The target is a UPF0175 family protein from Archaea.

Target sequence: METITIDLPKELIHVFKIRQKDLSKAVRESLAVELYRDGKISLGKAAEIAKMSKWEIFELLAAKKVPLQYYPEDLEQDIETLKKVLK

Starting binder sequence: PTALQEMLIDLKGRVLYFAETAPDAESEEHKEIRRKIRAVLKEFEKGTMTEEEVKKALREVAALGEELKALQ

Co-folded model of the target and the binder:
């Protein structure tokens, strides 16, 4: 993935309560989450932007209480379908 | 990753998400479900699961999803 460079206020380190070397990671994660929340990118693209596994992005979204656009009814149907495939 | 492995990643992530975001997520029942789900993932992360092991893990996570639904 090609990247661009931007200038950010150093005060963000205090806002995020992190070390400067971790700022890029914090910004990428926050951006990926907000773009996903706004429906602008898929879950897979969010993981790519955040430089996370799909596994890790699920945990991040849960911790931030970001909706998955996936409802309990969908889980129930997926489990039923899975039972048929695995028998 | 195989199709079954992708199914496992998706199902585990979704069940875990519901267990972590439930209104009573701090109950002992929800904590136990989350613990069991995370144990399944630990074996998957080793990258050595056979097809039969992936199927077994899928059944385990599906059962945990049903337990979670029964709590609600």
């Amino acid at each position: 993935m090609e990247t661009i460079t931007i200038d950010l206020p150093k005060e963000l380190i205090h806002v995020f309560k992190i070390r400067q070397k971790d700022l890029s990671k914090a910004v990428r994660e926050s951006l990926a989450v907000e773009l996903y929340r706004d429906g602008k990118i898929s879950l897979g693209k969010a993981a790519e932007i955040a430089k996370m596994s799909k596994w890790e992005i699920f945990e991040l979204l849960a911790a931030k209480k970001v909706p998955l656009q996936y409802y309990p009814e969908d889980l129930e149907q997926d489990i039923e379908t899975l039972k048929k495939v695995l028998k | 990753p195989t199709a079954l492995q992708e199914m496992l990643i998706d199902l585990k992530g979704r069940v875990l998400y519901f267990a972590e975001t439930a209104p009573d997520a701090e109950s002992e029942e929800h904590k136990e479900i989350r613990r069991k789900i995370r144990a399944v993932l630990k074996e998957f992360e080793k990258g050595t699961m056979t097809e039969e092991e992936v199927k077994k893990a899928l059944r385990e996570v599906a059962a945990l999803g049903e337990e979670l639904k029964a709590l609600q």

All structures and binding changes here come from computational prediction, not measurement.

## Mutant 1: positions 20 and 69

With glutamate 20 to glutamine and lysine 69 to leucine, the binder's predicted hold on the target tightens. Lys69 forms a salt bridge with the target's Glu76, while Leu69 gives up the charge and packs against the target's Pro72, Leu75 and Glu76. That partly greasy patch plausibly suits leucine.

Gln20 stays against target Ala62 and adds a hydrogen bond to target Glu59, which loses its packing with binder Leu16. Either substitution could be responsible, and both enter the working design.

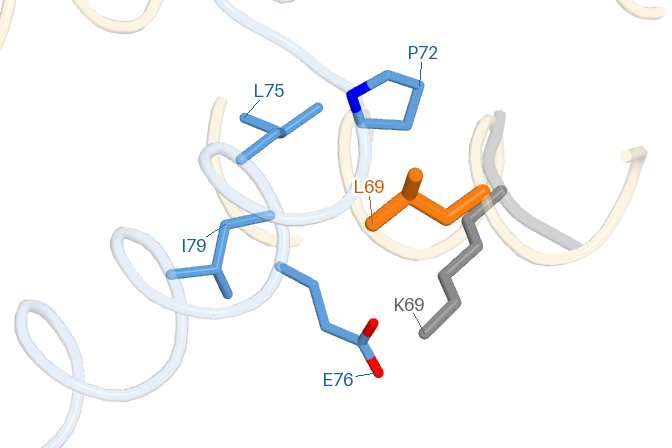
Lysine 69 to leucine, with the old side chain gray, the new one orange, and target Pro72, Leu75, Glu76 and Ile79 blue. Here and below, any dashes link polar atoms that lie close in one sampled model; some don't hold up in repeat predictions, and the text doesn't count them.

## Mutant 2: positions 9 and 58

Once isoleucine 9 goes to tyrosine and leucine 58 to valine, binding is expected to fall far below that of the working design. Ile9 normally rests on target Lys54, and Leu58 on target Leu82 and Leu86. The mutant cannot be placed reliably, so a valine too short to reach those leucines is only a guess.

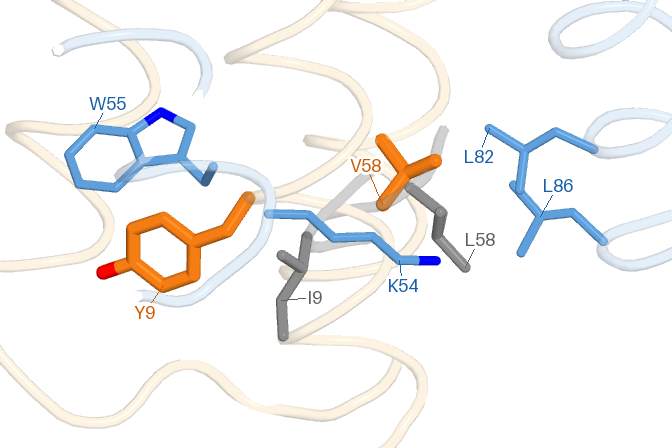
Leucine 58 to valine and isoleucine 9 to tyrosine, with target Lys54, Trp55, Leu82 and Leu86.

## Mutant 3: positions 9 and 14

Isoleucine 9 to phenylalanine with arginine 14 to tryptophan is a probable impairment. Both rings add packing, Phe9 on target Trp55 and Trp14 on target Leu68. But Arg14's salt bridge to target Asp78 disappears, as does binder Tyr17's hydrogen bond to the target's Leu68 backbone. Extra packing may not repay those polar losses.

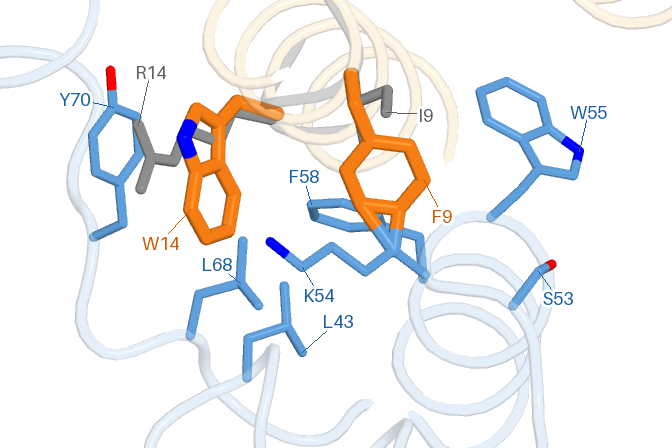
Arginine 14 to tryptophan and isoleucine 9 to phenylalanine, with target Lys54, Trp55, Phe58, Leu68 and Tyr70.

## Mutant 4: positions 15 and 44

By the model's reckoning, valine 15 to leucine with phenylalanine 44 to methionine makes a weaker binder than the working design. Position 15 touches target Leu75 either way, and neither side chain at 44 has a lasting target contact. The contacts leave this drop unexplained.

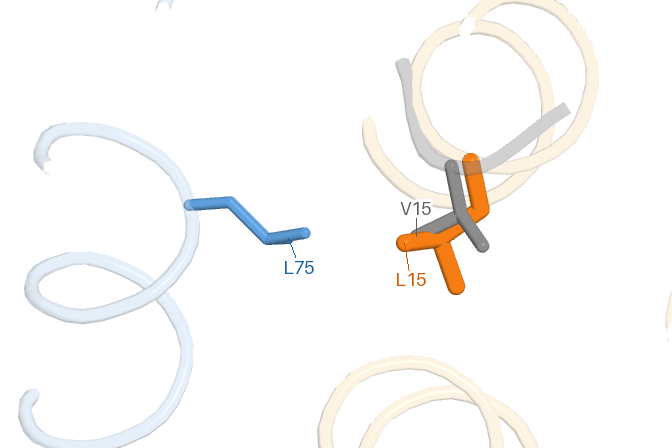
Valine 15 to leucine, with target Leu75.

## Mutant 5: position 44

Swapping phenylalanine 44 to tryptophan is predicted to leave the binder about as good as before. Neither ring engages the target consistently from this spot on the second helix, which may be why the added bulk matters little. The working design keeps Phe44.

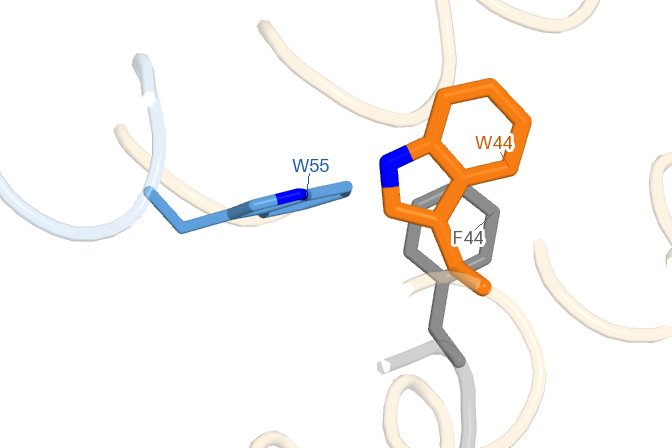
Phenylalanine 44 to tryptophan, with target Trp55.

## Mutant 6: position 44 again

With phenylalanine 44 to methionine alone, the modelled hold is essentially unchanged. Methionine also finds no steady partner on the target, and Phe44 stays. This helps us read mutant 4: its loss probably comes from valine 15 to leucine, perhaps because the longer side chain fits less well beside target Leu75.

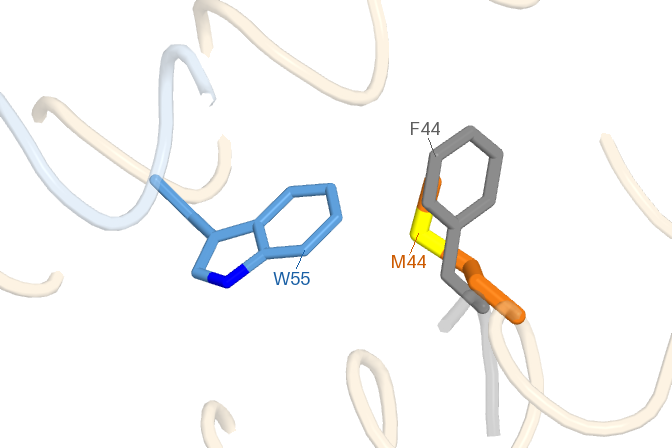
Phenylalanine 44 to methionine, with target Trp55.

## Mutant 7: positions 16 and 37

Once leucine 16 goes to lysine and isoleucine 37 to valine, binding is expected to increase. Leu16 only grazes target Glu59, whereas Lys16 forms a salt bridge with it. Position 37 has no stable target contact before or after. The new charge pair is the likelier explanation, though it is not tested alone. Both substitutions join the working design.

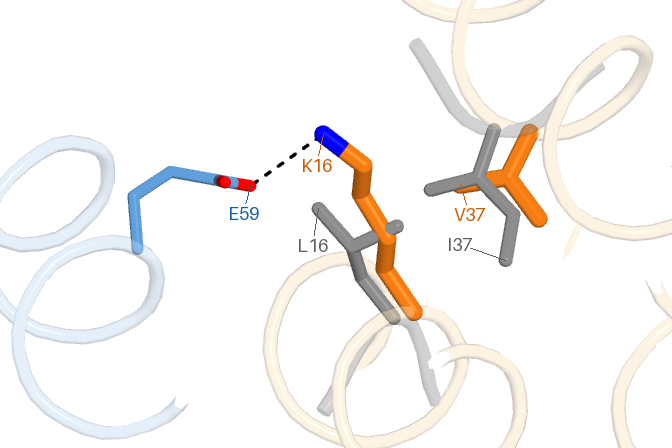
Leucine 16 to lysine and isoleucine 37 to valine, with target Glu59.

## Mutant 8: positions 6 and 59

Glutamate 6 to aspartate with arginine 59 to isoleucine is a large predicted impairment. The shorter Asp6 loses a faint contact with target Lys54. Ile59 still leans on target Leu86, but lacks arginine's hydrogen bond to that residue's backbone. Losing this bond may contribute, even though binder Met7 gains packing on target Leu82.

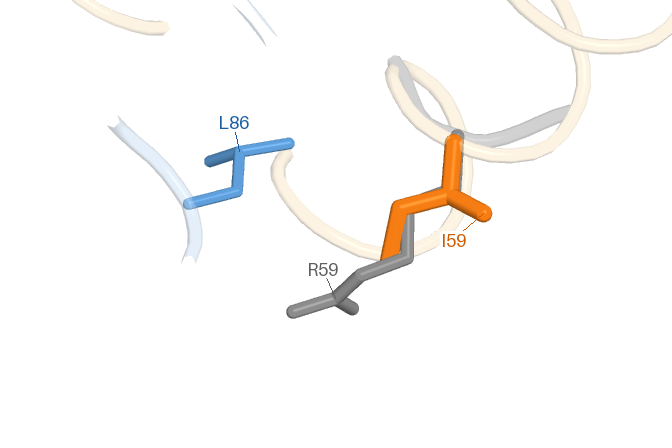
Arginine 59 to isoleucine, with target Leu86.

## Mutant 9: positions 10 and 58

The model rates aspartate 10 to lysine with leucine 58 to valine as far weaker than the working design. It offers no trustworthy bound arrangement, so we can reason only from the old contacts. Asp10 pairs with target Lys54, which a lysine could repel, and valine again trims the side chain serving target Leu82 and Leu86.

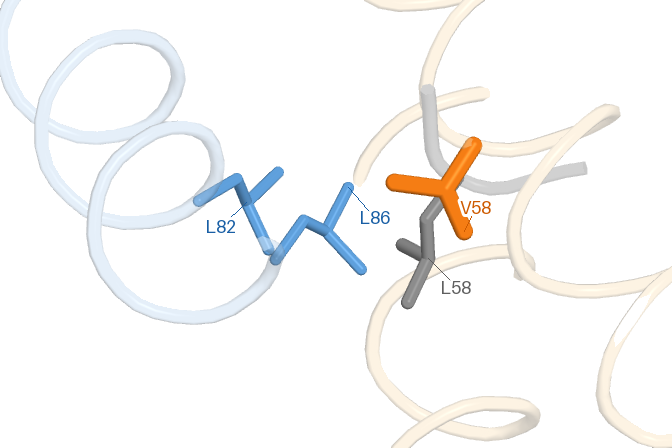
Leucine 58 to valine, with target Leu82 and Leu86.

## Mutant 10: positions 10 and 41

Changing aspartate 10 to glycine and leucine 41 to alanine is predicted to leave a much weaker binder. Gly10 loses the salt bridge to target Lys54, and Ala41 no longer holds against target Trp55, although binder Met7 picks up target Leu82. Either loss could matter, and flexible glycine may also unsettle the first helix.

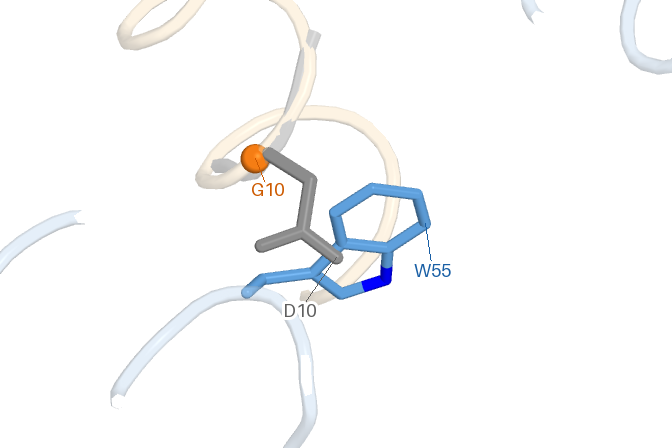
Aspartate 10 to glycine, with the old binder laid onto the new pose and target Trp55 shown.

## Mutant 11: position 17

With tyrosine 17 to asparagine, the computed hold loosens sharply. Asn17 keeps the hydrogen bonds to the target's backbone at Val66 and Leu68, but its packing shifts from target Leu61, Ala62 and Leu68 to Pro67 and Leu68.

Other contacts rearrange too. Some appear, but binder Val15 leaves target Leu75, and binder Phe18 leaves target Tyr70 and Tyr71. The hydrogen bonds alone seem insufficient without the ring to seat this helix.

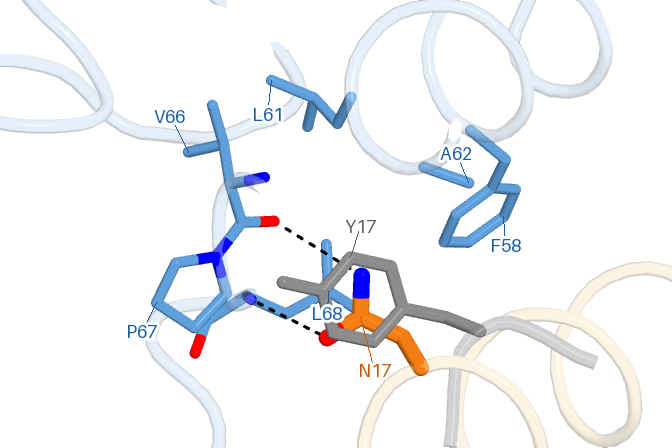
Tyrosine 17 to asparagine, with target Leu61, Ala62, Val66, Pro67 and Leu68.

## Mutant 12: positions 16 and 18

Once lysine 16 goes to arginine and phenylalanine 18 to tyrosine, binding is expected to drop steeply. Arg16 preserves the salt bridge to target Glu59 and adds packing on target Trp55. Tyr18 gains hydrogen bonds to the target's Tyr70 and Tyr71 backbone but loses target Leu75. Its hydroxyl may pull the ring from a hydrophobic seat, though arginine could share the blame.

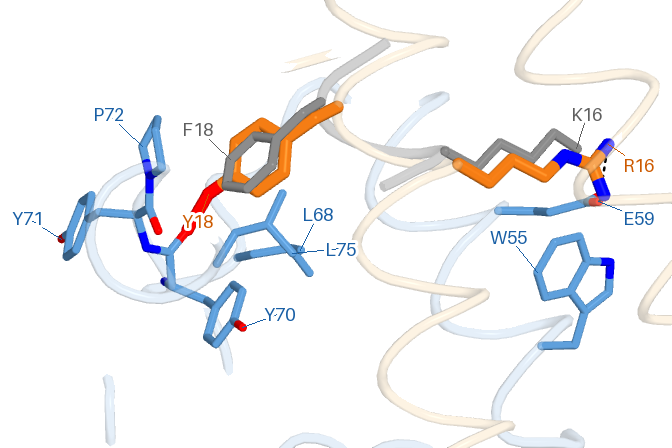
Phenylalanine 18 to tyrosine and lysine 16 to arginine, with target Trp55, Glu59, Tyr70, Tyr71 and Leu75.

## Mutant 13: positions 13 and 58

Glycine 13 to methionine with leucine 58 to tyrosine is a probable impairment, and a severe one. The predicted complex is too uncertain to read. Gly13 normally just brushes target Phe58, where a long side chain may not fit, and tyrosine could be too bulky against target Leu82 and Leu86.

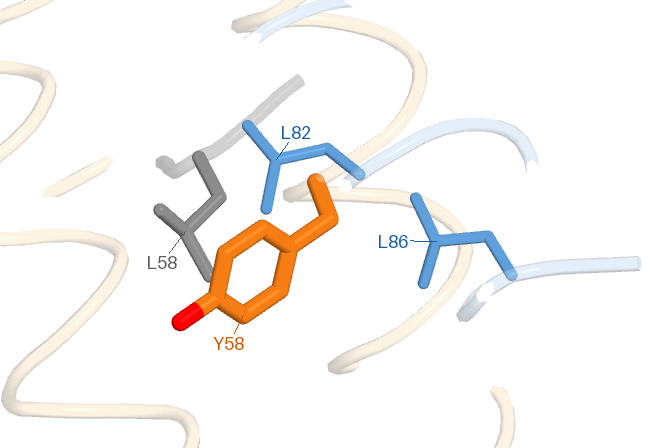
Leucine 58 to tyrosine, with target Leu82 and Leu86.

## Mutant 14: positions 18 and 44

By the model's estimate, phenylalanine 18 to leucine with phenylalanine 44 to leucine weakens binding. Leu18 touches the same target residues as the ring did, and position 44 remains disengaged. However, binder Ile9 loses target Lys54, while binder Tyr17 loses its packing on target Leu61 and its bond to the target's Val66 backbone. Phe18 may help position the whole first helix.

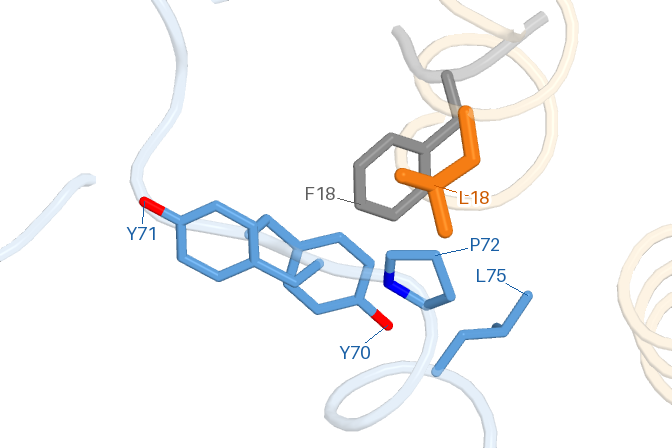
Phenylalanine 18 to leucine, with target Tyr70, Tyr71, Pro72 and Leu75.

## Mutant 15: positions 58 and 62

Swapping leucine 58 to proline and alanine 62 to leucine is expected to leave a far weaker binder. No dependable docking emerges. Proline could disrupt the third helix where it meets target Leu82 and Leu86, and leucine could crowd the place where the small Ala62 meets target Ile79.

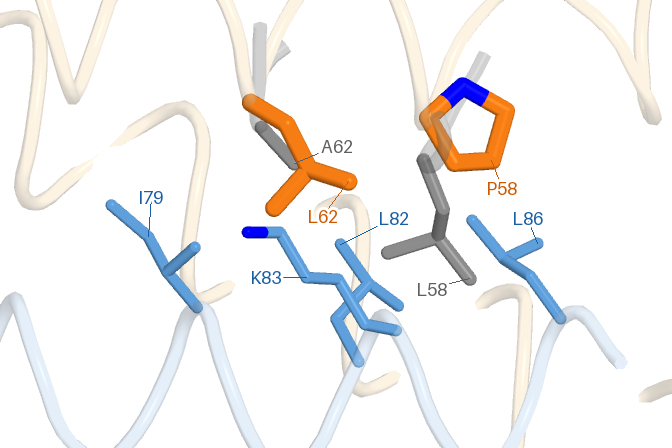
Alanine 62 to leucine and leucine 58 to proline, with target Ile79, Leu82, Lys83 and Leu86.

## Mutant 16: positions 13 and 65

With glycine 13 to leucine and glycine 65 to isoleucine, the predicted hold loosens greatly. The glycines lightly touch target Phe58 and Ile79, respectively. Their lack of side chains may let the helices approach closely, but the mutant's placement is too doubtful to confirm a clash.

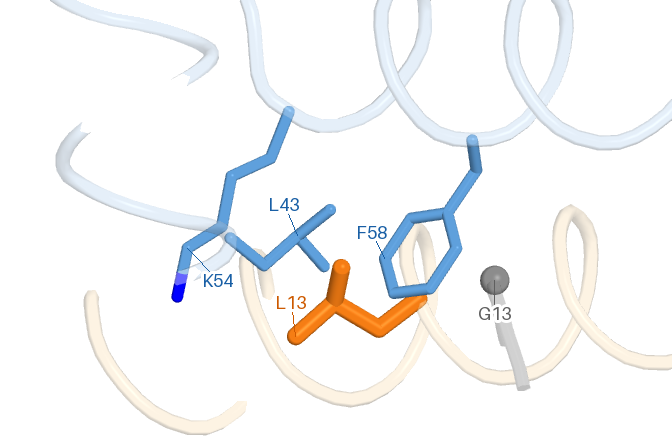
Glycine 13 to leucine, with the mutant laid onto the earlier design's pose beside target Leu43, Lys54 and Phe58.

## Mutant 17: position 41

Once leucine 41 goes to asparagine, binding is expected to rise far above that of the working design. Both side chains pack on target Trp55, and binder Met7 gains contact with target Leu82. That contact also appears in mutants 8 and 10, so the contacts do not explain the gain. A compact polar amide may simply sit better beside the ring. Asn41 enters the working design.

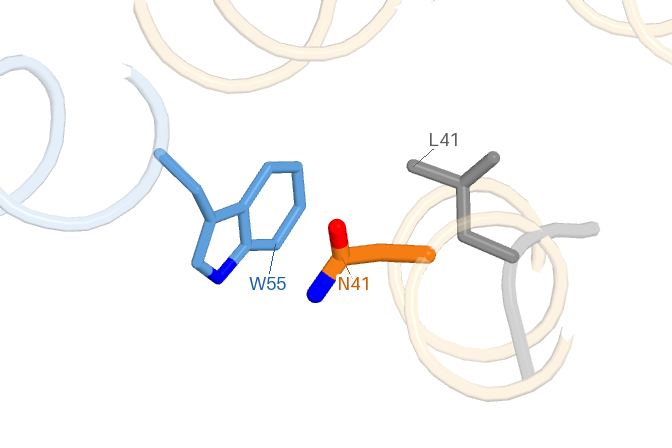
Leucine 41 to asparagine, with target Trp55.

## Mutant 18: positions 18 and 55

Phenylalanine 18 to histidine with lysine 55 to glutamate is a probable impairment. His18 gains a hydrogen bond to the target's Tyr70 backbone but loses target Leu75, much as tyrosine did. Glu55 stays on target Leu86, where binder Arg59 gains packing, while binder Ala62 loses target Ile79. A more polar ring at 18 is again a suspect, though it is not tested alone.

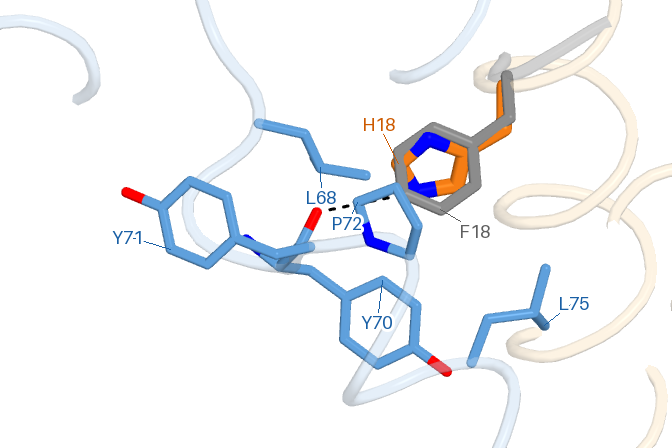
Phenylalanine 18 to histidine, with target Leu68, Tyr70, Tyr71, Pro72 and Leu75.

## What the predictions favor

The best design is mutant 17, predicted to bind far better than the start. It carries Lys16, Gln20, Val37, Asn41 and Leu69.

Final sequence: PTALQEMLIDLKGRVKYFAQTAPDAESEEHKEIRRKVRAVNKEFEKGTMTEEEVKKALREVAALGEELLALQ

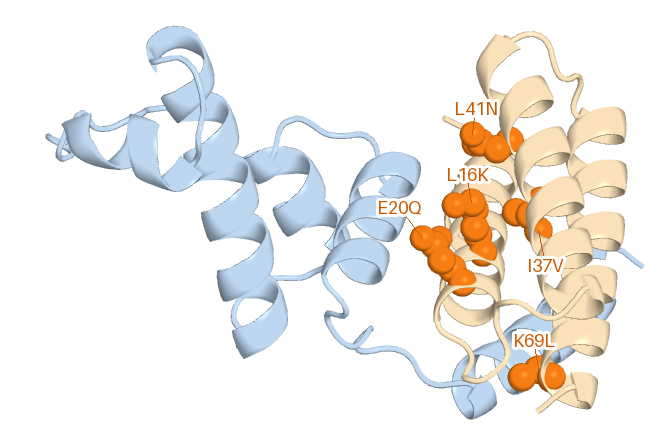
The final complex, with the target pale blue, the binder pale orange, and side chains that differ from the start as orange spheres.

On the binder's first helix, the predictions favor an aromatic pair. Tyr17 combines packing with hydrogen bonds to the target's loop backbone, and Phe18 lies against target Tyr70, Tyr71, Pro72 and Leu75. Nearby, complementary charges on Asp10, Arg14 and Lys16 meet target Lys54, Asp78 and Glu59, respectively.

On the second helix, Val37, Arg38 and Asn41 end up against target Trp55, with asparagine strongly preferred to leucine at 41. The third helix supplies hydrophobic Leu58, Ala62 and Leu69 along the target stretch from Pro72 to Leu86, supported by Arg59's backbone hydrogen bond and Glu66's salt bridge to target Lys83.

The predictions argue against losing the ring at binder position 17. More tentatively, since these substitutions come in pairs, they disfavor replacing Phe18 or Leu58, enlarging Gly13, Val15, Ala62 or Gly65, and removing the polar links at 10, 14 and 59. New hydrogen bonds appear to be a poor trade when they cost packing on the target's Leu75.